# Antibody Fv designs against a Gordonia neofelifaecis DUF488 family protein

Target sequence: MITVSTCSFREYRPHMGVPVRTSVGAAKWFPHDVTEWPATYPRWSWVRTLDEPEYRTRYMAMLDARRDTIRAELDAFHSAGQPVCLLCHCNLAKPGAWCHRRLLAEYLGTAFGLTVPELGATATPW

Starting Fv, numbered sequentially along each chain: VH: EVQLVQSGAEVKKPGESLRISCKGSGYDFAKDYYTWVRQMPGKGLEWMGRIDVQLSEINYSPSFQGHVTISADKSISTAYLQWSSLKASDTAMYYCARGRREDPDIFDYWGQGTLVTVSS VL: DIQMTQSPSSLSASVGDRVTITCRASQSISKALNWYQQKPGKAPKLLIYAAKDLQSGVPSRFSGSGSGTDFTLTISSLQPEDFATYYCQQGYDEPLITFGQGTKVEIK

Structure prediction before any mutation:
Amino acid sequence: MITVSTCSFREYRPHMGVPVRTSVGAAKWFPHDVTEWPATYPRWSWVRTLDEPEYRTRYMAMLDARRDTIRAELDAFHSAGQPVCLLCHCNLAKPGAWCHRRLLAEYLGTAFGLTVPELGATATPW
Amino acid sequence: EVQLVQSGAEVKKPGESLRISCKGSGYDFAKDYYTWVRQMPGKGLEWMGRIDVQLSEINYSPSFQGHVTISADKSISTAYLQWSSLKASDTAMYYCARGRREDPDIFDYWGQGTLVTVSS
Amino acid sequence: DIQMTQSPSSLSASVGDRVTITCRASQSISKALNWYQQKPGKAPKLLIYAAKDLQSGVPSRFSGSGSGTDFTLTISSLQPEDFATYYCQQGYDEPLITFGQGTKVEIK
């Protein structure tokens, strides 16, 4: 099985794996070439209009509608032989913080049996 | 700089096939969504369906499912709307519109329209 | 499908008037509501997205408000070039998209 983790752009280090962007918003200051994963990009309107439960429902539904595409893309990453680090901008160090990259990690766990740790600021123990 | 240019007006008979086109320029065509909208003479706007060109995902309005085919060719930056057998009730103006990947339901650029006339 | 109902179907107003058009959704669509202007013989043009956000290049006399089921497009001071049909459109139920039936604004 492929090794997959999540991190913020700010906290990413090359030893964490191939940096894969999971949102449309790029970090222009980011010095590494990033692989895009458009199947995982959330809608900007969801941040503006939805609370976490509805955002989660929509994001999980979007990912699941793309299950076969996501599986094929994971297989392509695995064939390349490198760990993958899934990136977005969110700061998870704040109390009550949530972010789509952790929702994506949950989906990959539920759908494909992957364990996807956050490598940035310590996630809450819960 | 962003433009969507549609193919020219068409005059057809019932039962004939037709494919109309929408060519994008001034941006990376392959990264976005393309929606088709019908406007019958004197009527409002009707969403027909869309294609996610990057992921090759297609969604149809229930009203148009099975009646039209939506497709795209990334290599020439073109989206298509196609009928295998036109009906007189297909007489309308047809617009294409771009939806950005992050907000595909927001149509920020539109083609000029293609008038399709179907009569015996 | 989410039904979108506009009011009024048409209206006449003078240059300088404040014009208000309403759009009602058959269920809550949060703020996922866009407004378009279509002039005769032309393609629609995006005016407002996310209920209230003004598209780049659109005059500030246009504004949008609302959330849930009830939305409003306002033209604060009608200009001669604002003669057009206006459509609301929901994107909440994506991939399904629904337009309102349109509101024709005629300049007296």

All structures and effects described here are computed predictions, assessed at the binding interface rather than measured.

Design 1. Light-chain Ser30Arg/Ala50Trp is favored by the calculation and becomes the parent sequence, the best so far and the basis for further replacements. In CDR-L1, Ser30 hydrogen-bonds to the backbone of target Thr49, whereas Arg30 reaches target Leu50 and forms salt bridges with Asp51 and Glu54. In CDR-L2, Ala50 only grazes target Arg48, while the broad Trp50 ring covers Trp44, Ser45, Arg48 and Thr49. Either change could outweigh the lost salt bridge between heavy-chain Asp103 and target Arg48.

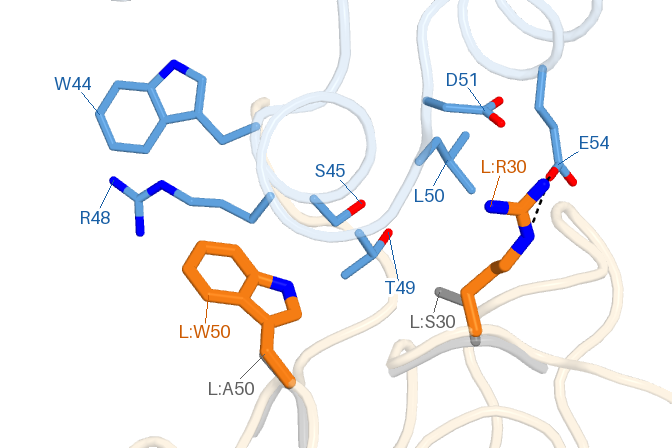
Light-chain Ser30Arg/Ala50Trp near target Trp44, Arg48, Asp51 and Glu54, with old side chains gray, new ones orange and target residues blue. Each close-up shows one of several predicted models, with close polar atoms joined by dashes; a bond that most other predictions lack is treated as absent in the text.

Design 2. Heavy-chain Glu102Gly, in CDR-H3, is expected to give a stronger binder and is carried forward. Glycine gives up the glutamate's packing against target Val24 and Trp44 but keeps the backbone-to-backbone hydrogen bond with Trp44. Removing a charge from these nonpolar surroundings may be the benefit.

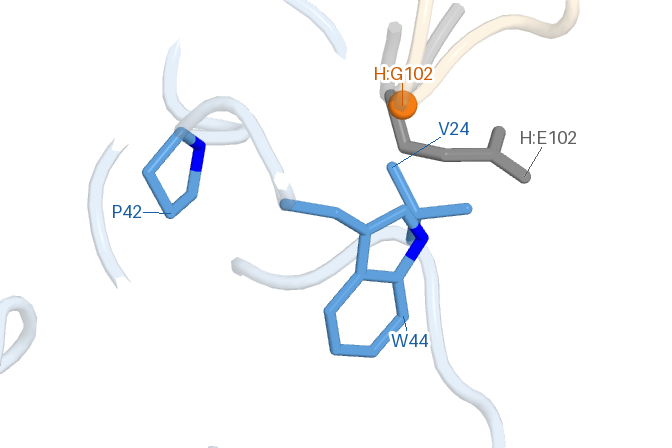
Heavy-chain Glu102Gly with target Val24, Pro42 and Trp44.

Design 3. Heavy-chain Asp52Glu leaves the score essentially unchanged and is not kept. This CDR-H2 aspartate, salt-bridged to target Arg66 in the starting design, only brushes it in the parent sequence. The longer glutamate finds no stable partner, so neither acid seems to contribute much.

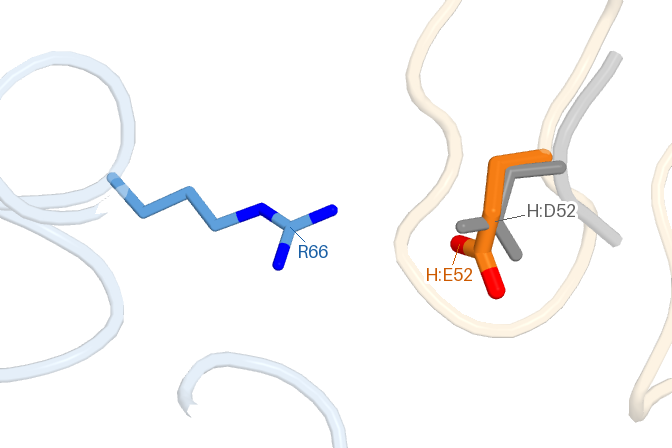
Heavy-chain Asp52Glu with target Arg66.

Design 4. Light-chain Lys31Arg/Tyr92Lys is strongly disfavored and is dropped. In the parent sequence, Lys31 of CDR-L1 rests on target Thr49, while Tyr92 of CDR-L3 contacts target Leu50 and hydrogen-bonds to Glu54 and, through the backbone, Arg58. The variant cannot be placed reliably on the target. Lysine may be repelled by target Arg58, but the two replacements cannot be separated.

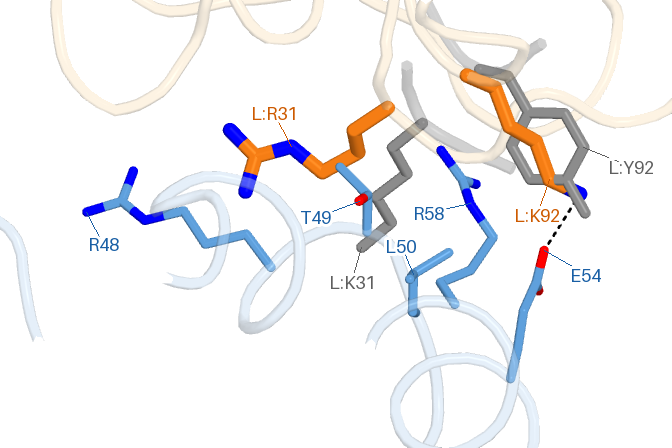
Light-chain Lys31Arg/Tyr92Lys with target Thr49, Leu50, Glu54 and Arg58.

Design 5. With light-chain Tyr92Leu, the Fv is expected to be a weaker binder, so tyrosine stays. Leucine retains the contact with target Leu50 and the backbone hydrogen bond with Arg58, but loses both packing and hydrogen bonding with Glu54. A purely nonpolar side chain appears to suit this charged patch poorly.

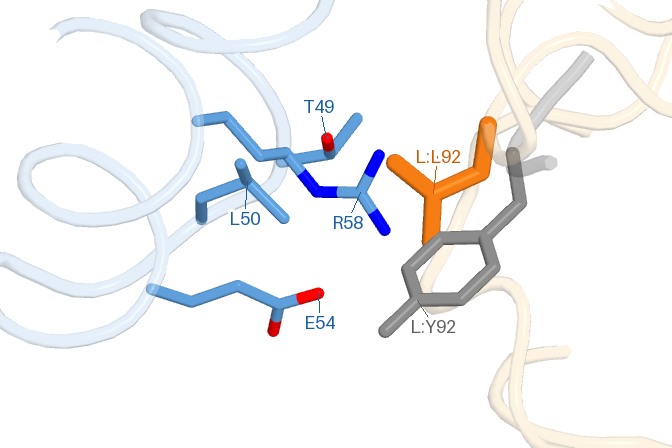
Light-chain Tyr92Leu with target Leu50, Glu54 and Arg58.

Design 6. Heavy-chain Asp52Tyr is superior by the score and joins the parent sequence. The tyrosine only skims target Pro38 and Arg66, which hardly explains the gain. The effect may be indirect, since heavy-chain Tyr33 now hydrogen-bonds to target Arg66, and heavy-chain Asp103 to the backbone of target Trp44 and Ser45.

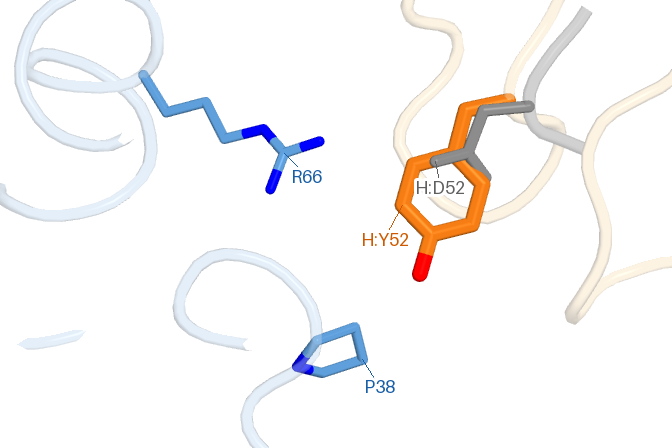
Heavy-chain Asp52Tyr with target Pro38 and Arg66.

Design 7. The calculation is indifferent to the reversion light-chain Arg30Ser, and arginine is retained. Serine loses the salt bridges with target Asp51 and Glu54 and makes only glancing contact with Thr49. Those bridges seem to add little, perhaps because water competes for the charges, which suggests that light-chain Trp50 supplied most of the gain in design 1.

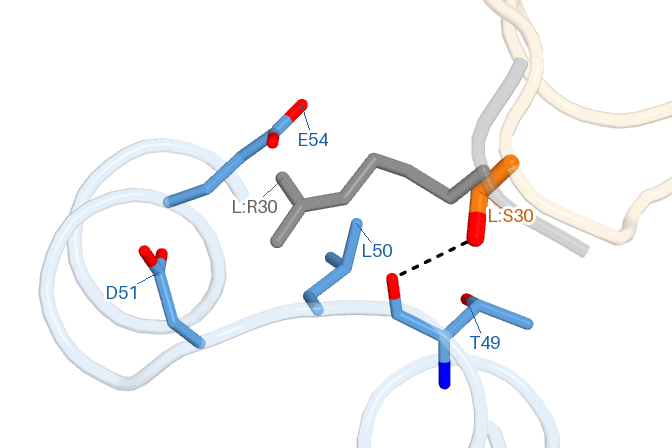
Light-chain Arg30Ser with target Thr49, Asp51 and Glu54.

Design 8. Heavy-chain Leu55Ile, in CDR-H2, is favored and carried forward. Leucine lies against target Ala39 and Arg66, and isoleucine adds Pro38. Heavy-chain Tyr52 also settles onto target Pro38, and heavy-chain Glu57 onto target Arg66. With side-chain size unchanged, the gain probably comes from a branching pattern that better fits this helical surface.

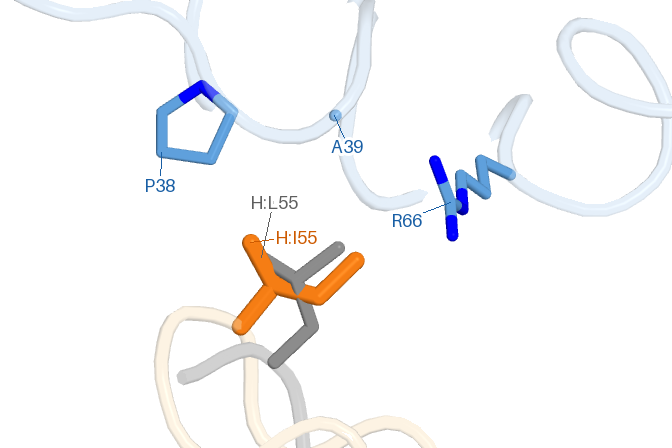
Heavy-chain Leu55Ile with target Pro38, Ala39 and Arg66.

Design 9. Light-chain Tyr92Glu scores level with the parent sequence and is not adopted. Glutamate trades the tyrosine's hydrogen bonds with target Glu54 and Arg58, and its packing on Arg58, for a salt bridge with that arginine. Given the leucine result, the position appears to need a compatible polar group more than a ring.

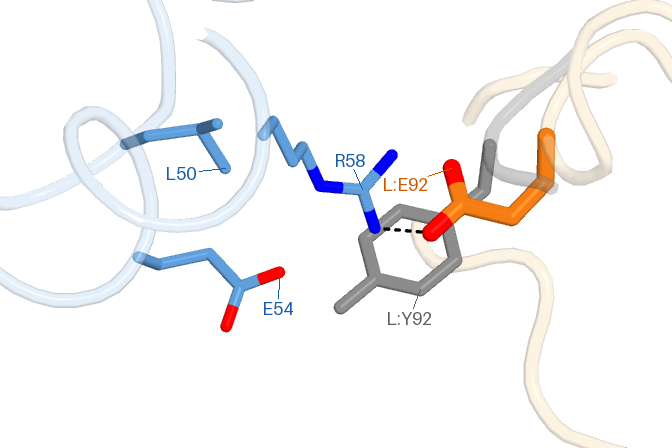
Light-chain Tyr92Glu with target Leu50, Glu54 and Arg58.

Design 10. Heavy-chain Tyr52Trp with light-chain Asp93Leu is inferior by the score and is discarded. Tryptophan extends the contact from target Pro38 to Tyr41 and Arg66, but heavy-chain Tyr33 loses its hydrogen bond to Arg66. In CDR-L3, Leu93 just reaches target Arg58, where aspartate has no lasting contact. The larger ring may crowd its neighbors, though either replacement could be responsible.

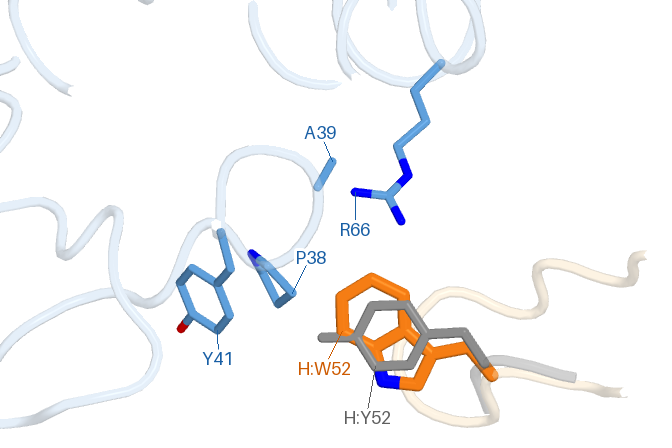
Heavy-chain Tyr52Trp with target Pro38, Tyr41 and Arg66.

Design 11. The calculation disfavors heavy-chain Arg50Leu with light-chain Lys52Phe, so the parent sequence stands. Leucine removes a CDR-H2 positive charge close to target Arg43 but makes no stable contact of its own, and neither residue at the CDR-L2 position engages the target. Light-chain Glu94 gains contacts with target Trp46 and Arg58, while heavy-chain Tyr33 and Asp103 lose hydrogen bonds to target Arg43 and Ser45, respectively. These losses may outweigh any relief of repulsion, although the cause is not isolated.

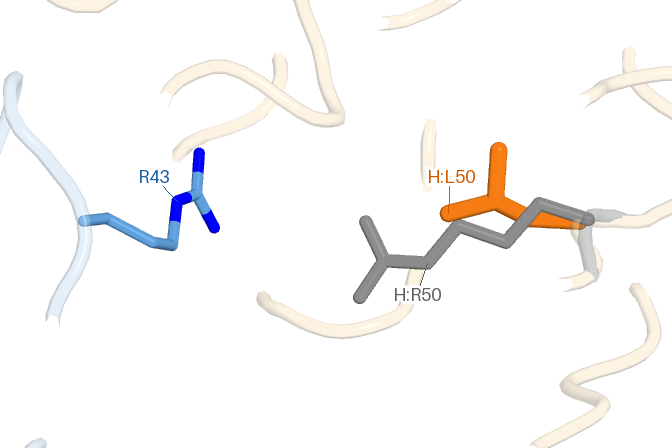
Heavy-chain Arg50Leu with target Arg43.

Design 12. Heavy-chain Ile55Ala with light-chain Glu94Gln is expected to be a much weaker binder and is set aside. No dependable binding position is predicted. Alanine is probably too short to span target Pro38, Ala39 and Arg66 as isoleucine does, and neutral glutamine cannot reproduce the CDR-L3 salt bridge with target Arg43. Either loss, or both, may be decisive.

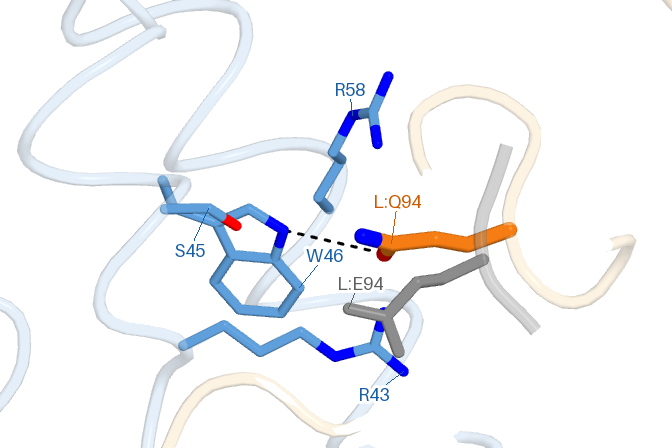
Light-chain Glu94Gln with target Arg43, Trp46 and Arg58.

Design 13. Light-chain Lys31Ile makes no appreciable difference to the score, and lysine remains. The lysine has no persistent target contact in this parent sequence, whereas isoleucine leans on target Thr49. That small added contact apparently counts for little.

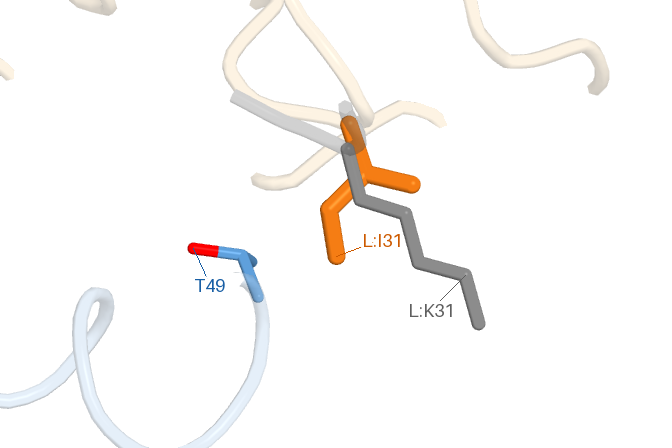
Light-chain Lys31Ile with target Thr49.

Design 14. Heavy-chain Ile55Trp with light-chain Lys31Ser is far inferior by the score and is not kept. Tryptophan preserves the isoleucine's contacts and adds target Thr69, but heavy-chain Tyr52 and Gln54 come off target Pro38, and heavy-chain Glu57 stops packing against target Arg66. Ser31 merely grazes target Thr49, in place of a disengaged lysine. The bulky ring prying CDR-H2 away is the likelier cause, though it is not tested alone.

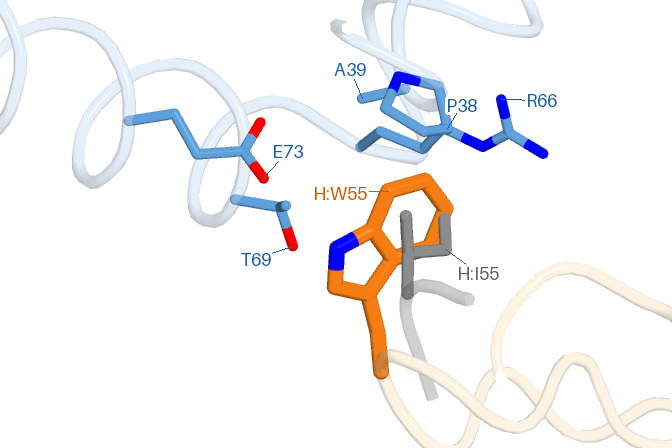
Heavy-chain Ile55Trp with target Pro38, Ala39, Arg66 and Thr69.

Design 15. Light-chain Trp50Phe is expected to bind about as well as the parent sequence, which keeps tryptophan. Phenylalanine no longer reaches target Trp44 but still covers Ser45 and Arg48, so the smaller aromatic ring seems sufficient.

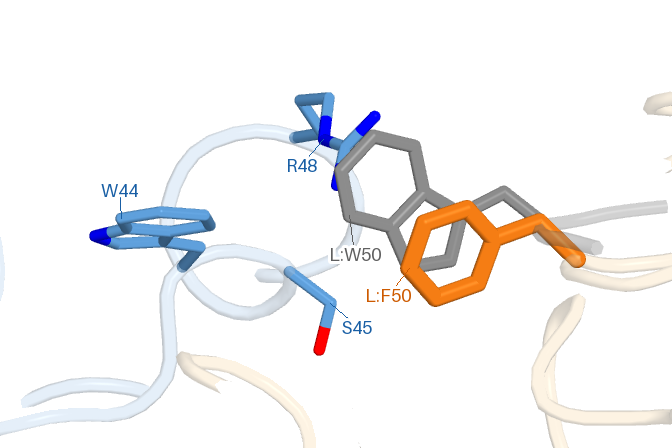
Light-chain Trp50Phe with target Trp44, Ser45 and Arg48.

Design 16. The reversion heavy-chain Tyr52Asp is strongly disfavored by the calculation, and tyrosine stays. Aspartate gives up the packing on target Pro38 and makes only marginal contact with Arg66. This agrees with design 6 and suggests that a ring against the proline is worth more here than an acid near the arginine.

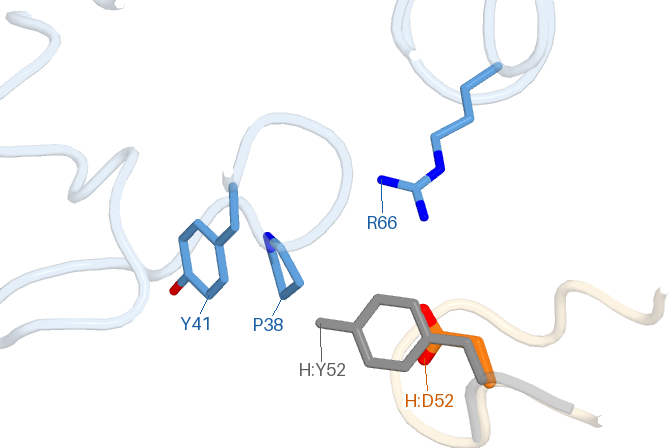
Heavy-chain Tyr52Asp with target Pro38, Tyr41 and Arg66.

The best overall is design 8, combining heavy-chain Asp52Tyr/Leu55Ile/Glu102Gly with light-chain Ser30Arg/Ala50Trp. Its interface is predicted with confidence, and it is far superior to the starting design by the score.

Final sequence: VH: EVQLVQSGAEVKKPGESLRISCKGSGYDFAKDYYTWVRQMPGKGLEWMGRIYVQISEINYSPSFQGHVTISADKSISTAYLQWSSLKASDTAMYYCARGRRGDPDIFDYWGQGTLVTVSS VL: DIQMTQSPSSLSASVGDRVTITCRASQSIRKALNWYQQKPGKAPKLLIYWAKDLQSGVPSRFSGSGSGTDFTLTISSLQPEDFATYYCQQGYDEPLITFGQGTKVEIK

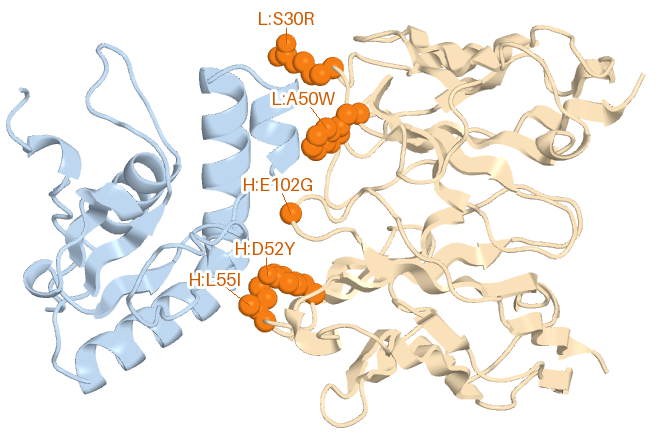
The whole final complex, with the target pale blue, the binder pale orange and side chains that differ from the start as orange spheres.

Against this target, the predictions favor well-fitted packing on two patches. Around target Pro38, Ala39 and Arg66, they favor tyrosine at heavy-chain 52 and isoleucine at heavy-chain 55. Along target Trp44 to Arg48, they favor an aromatic residue at light-chain 50 and glycine at heavy-chain 102, whose backbone pairs with Trp44. Light-chain 92 does best with tyrosine or glutamate, able to engage target Glu54 or Arg58. Salt bridges from light-chain Glu94 to target Arg43 and heavy-chain Glu57 to target Arg66 also persist, though neither is tested alone. Light-chain 30 and 31 tolerate the single replacements tried.

The calculation argues against acids at heavy-chain 52 and leucine at light-chain 92. Less certainly, because the evidence comes from paired replacements, it also argues against tryptophan at heavy-chain 52 or 55, alanine at heavy-chain 55, lysine at light-chain 92, and removing heavy-chain Arg50 or light-chain Glu94.